Scientist: The target is the universal stress protein from Halorubrum sp. JWXQ-INN 858: MPIVAAIGLDDQTASIVAEGLSLAAAYDEPLHVVHAVPAVKLAELRRDHEDAGGDTLSGGDTLSVDDVARTRLAEADVAALEDPDTTVEVVGLGGDPATTVIDYAAAVDARYVVIGGRGRSPAGKALFGSIGQSVILDADAPVVVTGQ

The starting design is an 83-residue minibinder: MEIEFIIVEKKNGKKIIYVVLPADATDEDIEEAKKVAIEFVKAMGFPEDTPIRIRIVKAKGSAPLNKITIDKDGNASVEPLPR

Co-folded model of the target and the binder:
């Protein structure tokens, strides 16, 4: 039963991955770092990739969703959090972020889904964004909301 | 005050909220955690009688390598694992 760490929903990637690694190590289970990318955003990223010379008419190197996920994870500078005894899979998925995370967690029989716990605006009282709220409401797996 | 994390568990179609505090949590920290949990329940739109459980990590300084167990009475325990 893997631990699922949902990244890209907020700016909490390092905290989410740190807690996910801790849980995966504690249960001797793999960590799945999941980034759900909305279709519009994926199209934009692919267009920008082509403009930089990354694709050709005959099917050159097209930007994959897994590459988008790996880039998002690399941007969070989490290399110092590695655990050599924990298997880490980085998974990119296209689709509605909340639904995609919920469905993925069910498909892999996740032990926990880890999301970020801070989403306050200066004028609001929201503890997390609407996507995080949807995951908490609708996931069947227990949801771990990171502290701070 | 530091909260280790919040766990939202679904049991028999109902939500149970666990607020897990560090081993050195004081009575003041526990009272503040209750306020945070009540605000969380309200912000999520959960029923006002949603169970809230405050638990303290039993092993001081073991946060990186913890096994979290919640028993049938709702008690959370955190056990360090040997490296």
């Amino acid at each position: 039963m893997p631990i699922v760490a949902a990244i890209g929903l907020d700016d909490q990637t390092a905290s989410i991955v740190a807690e996910g690694l801790s849980l995966a190590a504690a249960y001797d289970e793999p960590l799945h770092v999941v980034h759900a990318v909305p279709a519009v955003k994926l199209a934009e990223l692919r267009r920008d990739h082509e403009d930089a010379g990354g694709d050709t008419l005959s099917g050159g190197d097209t930007l994959s969703v897994d590459d988008v996920a790996r880039t998002r994870l690399a941007e969070a500078d989490v290399a110092a959090l590695e655990d050599p005894d924990t298997t880490v899979e980085v998974v990119g998925l296209g689709g509605d972020p909340a639904t995609t995370v919920i469905d993925y967690a069910a498909a892999v029989d996740a032990r926990y889904v880890v999301i970020g716990g801070r989403g306050r605006s200066p004028a609001g009282k929201a503890l997390f964004g609407s996507i995080g709220q949807s995951v908490i409401l609708d996931a069947d797996a227990p949801v771990v909301v990171t502290g701070q | 005050m530091e909260i280790e994390f919040i766990i939202v568990e679904k049991k028999n179609g109902k939500k149970i909220i666990y607020v897990v505090l560090p081993a050195d949590a004081t009575d003041e920290d526990i009272e503040e955690a209750k306020k945070v949990a009540i605000e969380f329940v309200k912000a999520m739109g959960f029923p006002e009688d949603t169970p809230i459980r405050i638990r303290i990590v039993k092993a001081k300084g073991s946060a990186p390598l913890n096994k979290i167990t919640i028993d049938k009475d709702g008690n959370a325990s955190v056990e360090p694992l040997p490296r």

How does it sit?

Colleague: Its first strand pairs with a target strand, binder I6 and V8 making backbone hydrogen bonds to target V145 and V143. From the binder's helix, F40 and M44 cover a hydrophobic target patch around F128 and I136, while its fourth strand reaches target Y27. All structures and outcomes here come from computation, not experiment.

Scientist: What happens with E to Y at position 4, I to A at 6 and L to V at 81?

Colleague: That variant ranks far worse, with no reliable placement on the target. Binder E4 only grazed target G147, I6 paired with V145, and L81 lay against A26. Alanine favors strands less than isoleucine, which may matter, but the changes are not tested separately.

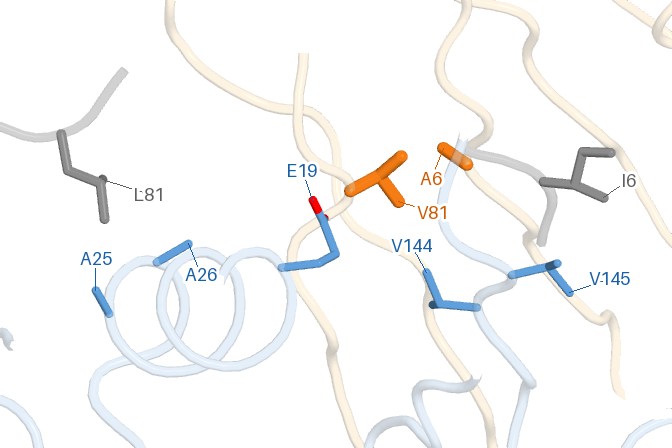
I to A at 6 and L to V at 81 on the earlier pose, near target V145 and A26, with old side chains gray, new ones orange and target residues blue. The close-ups each come from a single predicted structure, whose polar contacts are dashed; the text goes by what most predictions agree on, which may be fewer bonds.

Scientist: And E to S at 4, M to K at 44 and N to F at 66?

Colleague: Predicted affinity falls steeply, and the docking becomes uncertain. Binder E4 and N66 were peripheral, whereas M44 nestled among target F128, Q133, I136 and L137. A charge in that greasy patch is the likeliest culprit.

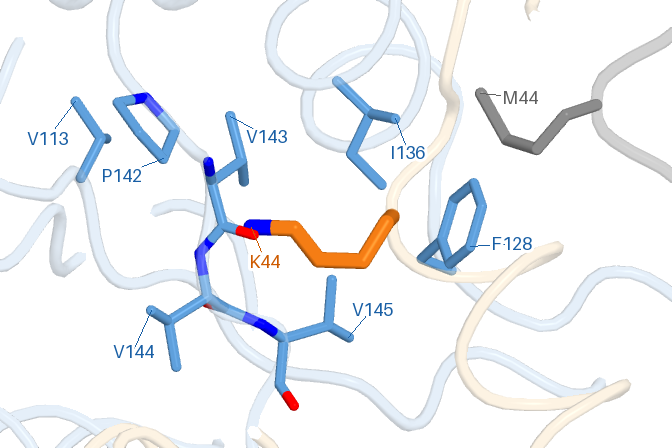
M to K at 44 on the earlier pose, with target F128 and I136.

Scientist: What about M to L at 44 with I to L at 68?

Colleague: It scores level with the parent sequence, the best design so far. Binder L44 stays hydrophobic and keeps target F128, Q133 and I136, though not L137. L68 gives up a backbone hydrogen bond to target Y27.

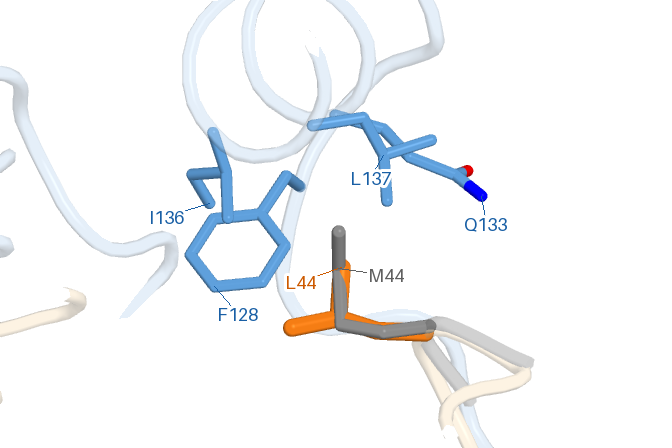
M to L at 44, with target F128, Q133, I136 and L137.

Scientist: K to L at 10 and L to I at 65?

Colleague: This scores far below the parent sequence and finds no dependable binding mode. Leucine cannot replace binder K10's salt bridge to target D140, a plausible cause, although the change at 65, which only brushed target A25, could contribute.

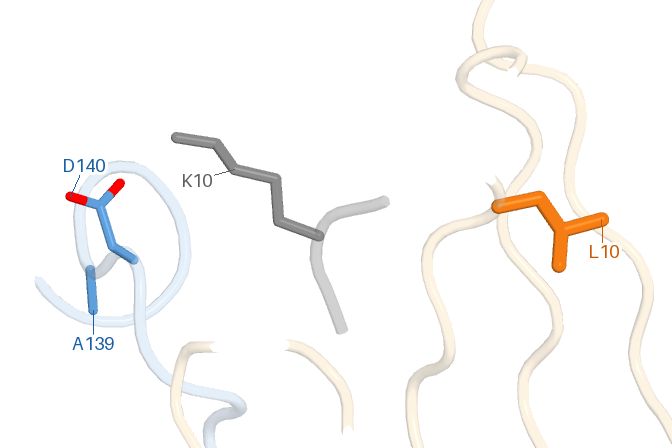
K to L at 10 on the earlier pose, with target A139 and D140.

Scientist: F to I at 5 and I to D at 7?

Colleague: The ranking is far worse, without a trustworthy pose. Binder F5 rested on target E19 and V144, and I7 skimmed Y112 and P142 through V144. Losing a ring and adding a charge beside that largely nonpolar surface could both hurt.

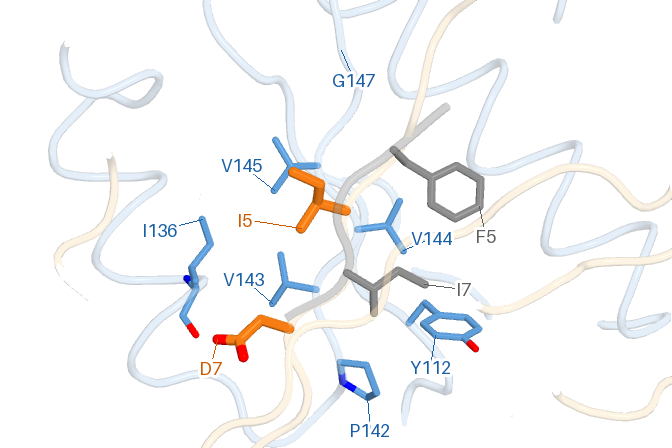
F to I at 5 and I to D at 7, with target Y112, P142 and V144.

Scientist: How about I to L at 7, A to Q at 43 and M to L at 44?

Colleague: Predicted affinity rises, and all three are carried forward. Binder L7 now settles against target Y112 and P142. A43 hardly reached the target, but Q43 meets K125 and A126, hydrogen bonding to the latter's backbone. L44 holds the hydrophobic patch. It brought no gain in its earlier pairing, so 7 or 43 may matter more.

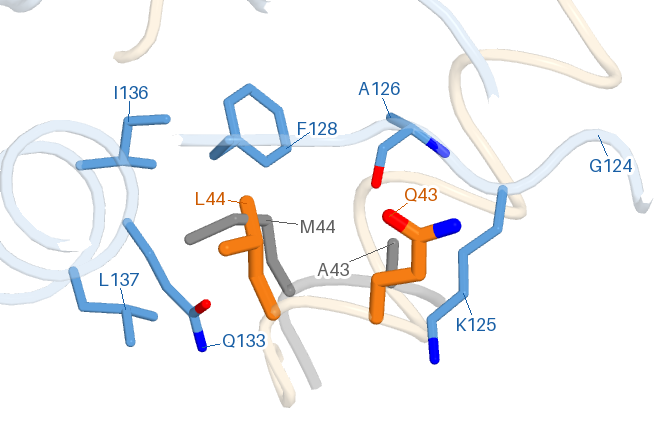
M to L at 44 and A to Q at 43, with target K125, A126, F128 and I136.

Scientist: M to S at 1 and K to R at 11?

Colleague: The variant ranks better and becomes the parent sequence. Neither position holds a steady target contact before or after, so the cause is unclear. The pose shifts: binder E4 pairs with target G147, F40 reaches V145, and K10 trades its D140 salt bridge for a hydrogen bond to the A139 backbone.

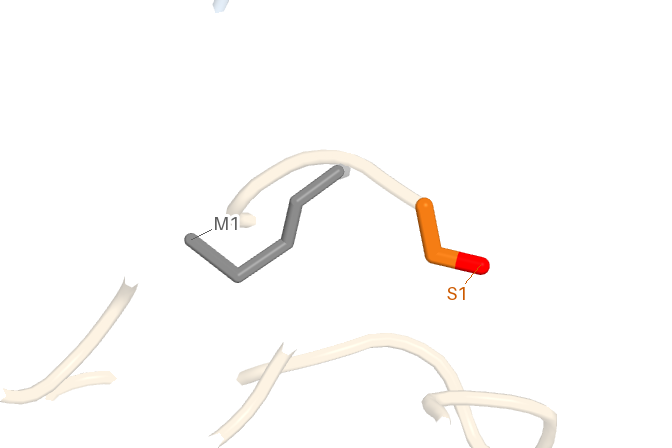
M to S at 1, with no target residue close enough to draw.

Scientist: I to K at 68?

Colleague: Predicted affinity holds steady. Binder I68 lay against target L23 and Y112 and hydrogen bonded to Y27. Lysine loses these as the pose moves, suggesting they are dispensable.

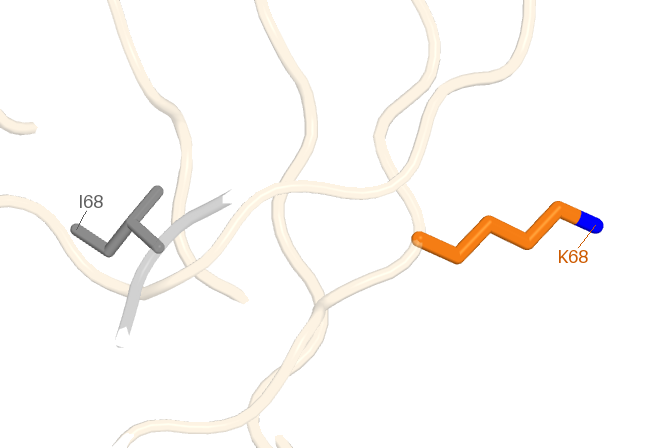
I to K at 68, the old binder laid onto the new pose, with no target residue in range.

Scientist: I to T at 3, E to D at 4 and L to F at 7?

Colleague: That scores far below the parent sequence. Binder T3 remains marginal and D4 keeps the pairing with target G147. F7 spreads from target Y112 onto P142 and V144, and the pose shifts. The ring may be too bulky, or threonine and aspartate may unsettle the strand's start.

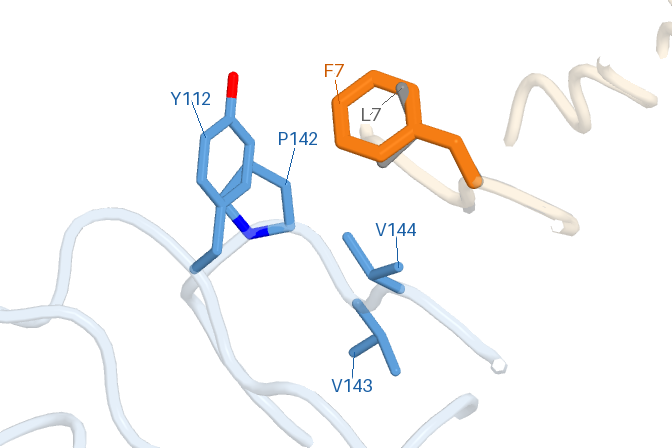
L to F at 7, with target Y112, P142, V143 and V144.

Scientist: I to L at 68 alone?

Colleague: The ranking hardly moves. Like lysine, leucine lets go of target L23, Y27 and Y112, so this edge appears to contribute little.

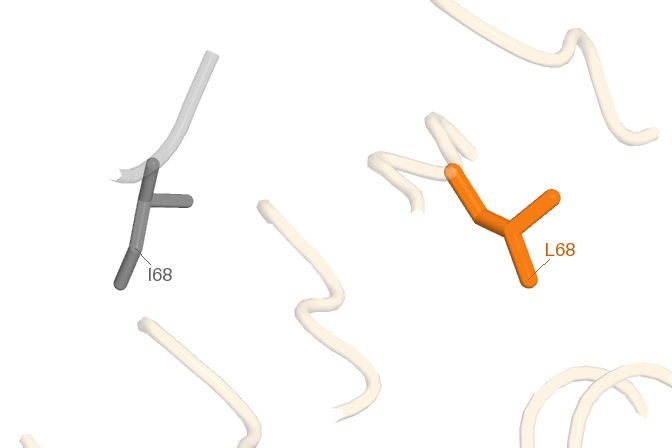
I to L at 68, the old binder laid onto the new pose, with no target residue in range.

Scientist: I to V at 3, I to L at 6 and N to E at 66?

Colleague: It ranks about the same. Binder L6 preserves the pairing with target V145, which uses backbone atoms. V3 still grazes target G147, and E66 loses only glancing contacts with S22, L23 and A26.

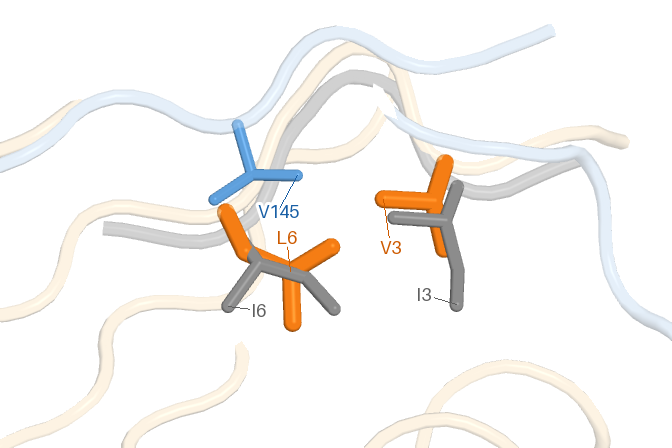
I to L at 6 and I to V at 3, with target V145.

Scientist: E to I at 9, Q to L at 43 and L to W at 65?

Colleague: Predicted affinity is essentially unchanged. Binder I9 touches target P142 as glutamate did. L43 loses glutamine's hydrogen bonds to the L127 and F128 backbone, while W65 swaps a backbone bond to target S22 for packing against S22 and A25. Gains and losses may cancel.

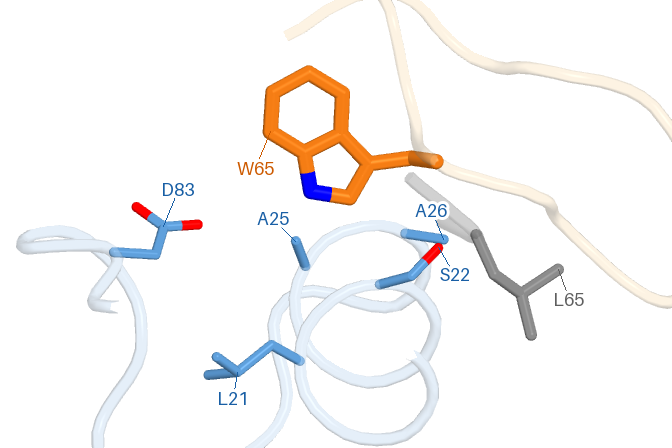
L to W at 65, the old binder laid onto the new pose, with target S22, A25 and A26.

Scientist: Q back to A at 43?

Colleague: It scores on a par with the parent sequence. Alanine keeps only the contact with target F128, so glutamine's hydrogen bonds seem optional, perhaps because water satisfies that loop equally well.

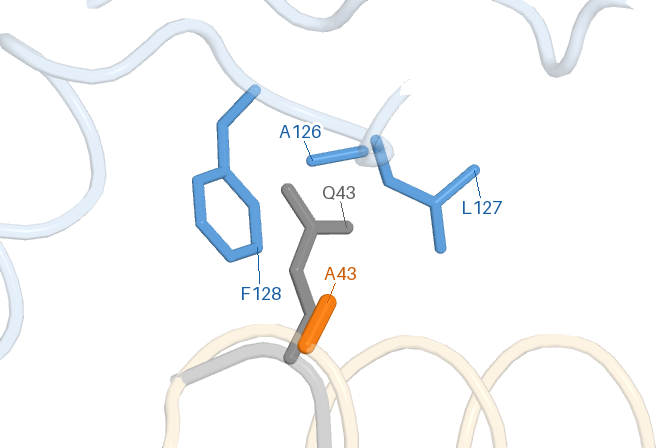
Q to A at 43, with target A126, L127 and F128.

Scientist: L to K at 7?

Colleague: Predicted affinity falls. Binder K7 still meets target Y112 and adds V144, but its charge probably suits that surface poorly. The binder's fourth strand also loses contact with target L23 and Y27.

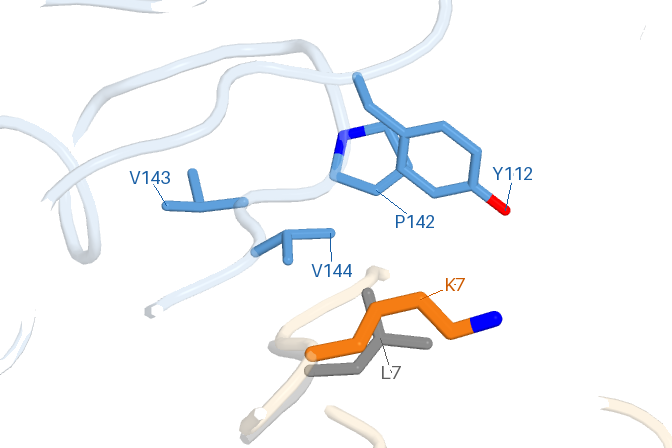
L to K at 7, with target Y112, P142, V143 and V144.

Scientist: F to W at 5 and L to M at 65?

Colleague: This one ranks worse. Binder W5 lies on target V144 as phenylalanine did, and M65 loses the backbone bond to S22. That bond also vanished in the tolerated W65 variant, so I suspect the larger ring at 5.

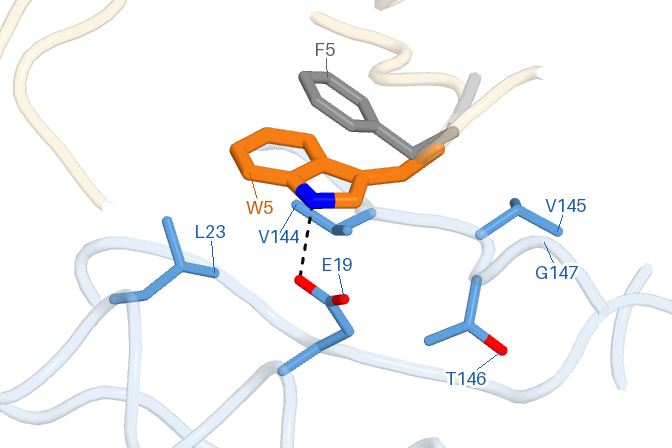
F to W at 5, with target E19, L23 and V144.

Scientist: F to Y at 46?

Colleague: The variant scores above the parent sequence and replaces it. Binder F46, in a loop, leaned on target L137, yet Y46 has no lasting target contact. The contacts don't explain the gain, though a hydroxyl might suit a partly exposed position.

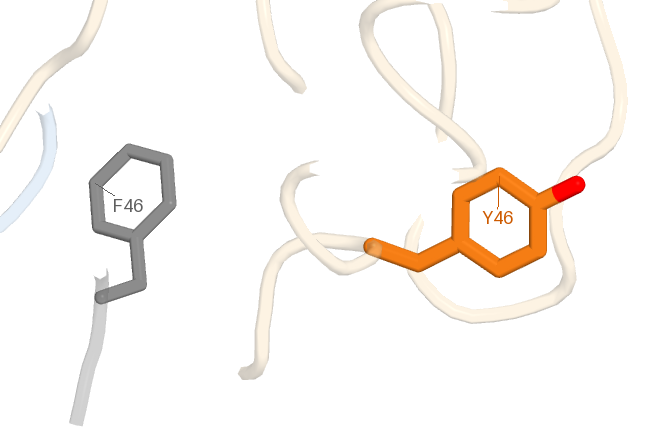
F to Y at 46, the old binder laid onto the new pose, with no target residue in range.

Scientist: F to M at 40?

Colleague: Predicted affinity drops. Methionine retains target L127 and F128 but loses V145. The rigid ring probably fills the space between that loop and the strand better.

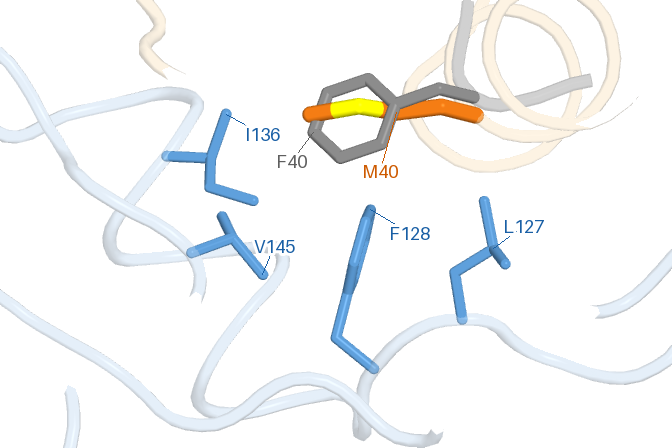
F to M at 40, with target L127, F128, I136 and V145.

Scientist: I to L at 3?

Colleague: It ties with the parent sequence, which stays. Binder I3 rested on target Q148, whereas L3 just brushes G147, and E4 regains its pairing there.

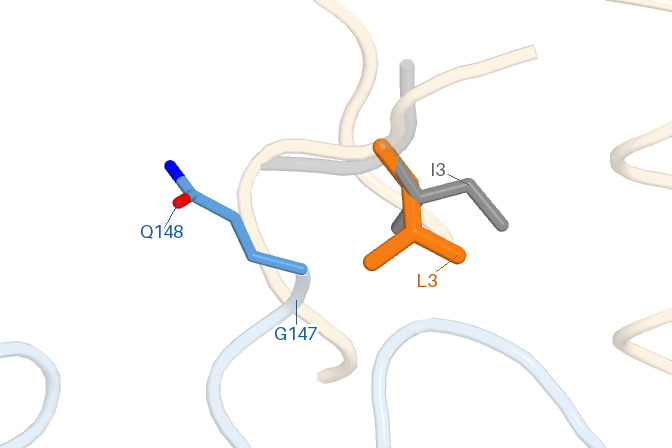
I to L at 3, with target G147 and Q148.

Scientist: Which design comes out best overall?

Colleague: The one carrying S1, L7, R11, Q43, L44 and Y46, which ranks far better than the start and has a confidently predicted interface: SEIEFILVEKRNGKKIIYVVLPADATDEDIEEAKKVAIEFVKQLGYPEDTPIRIRIVKAKGSAPLNKITIDKDGNASVEPLPR

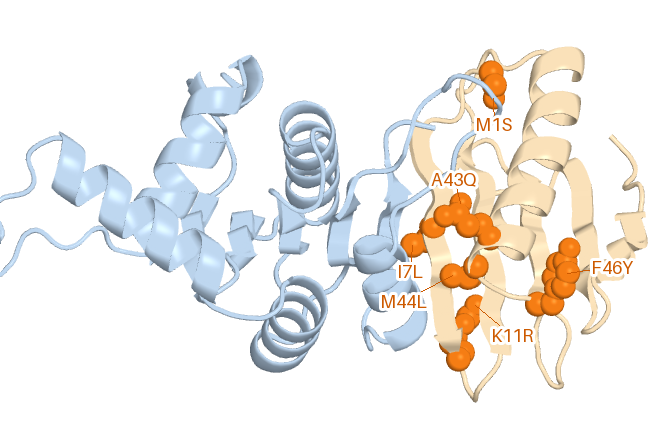
The final complex, target pale blue and binder pale orange, with side chains that differ from the start as orange spheres.

Scientist: So what does this target want?

Colleague: The predictions favor a strand that pairs through binder positions 6 and 8 with target V145 and V143, supported by phenylalanine at 5 against V144 and leucine at 7 against Y112 and P142. Lysine at 10 bonds to the target backbone at I136, L137 and A139. On the binder's helix, they favor phenylalanine at 40 and leucine or methionine at 44, covering target L127, F128, I136 and L137. Tyrosine is preferred at 46, while 43 and 68 are permissive.

They disfavor lysine at 7 and methionine at 40. Judging only from combined changes, it also seems best to avoid charge at 44, aspartate at 7, larger rings at 5 or 7, alanine at 6 and leucine at 10.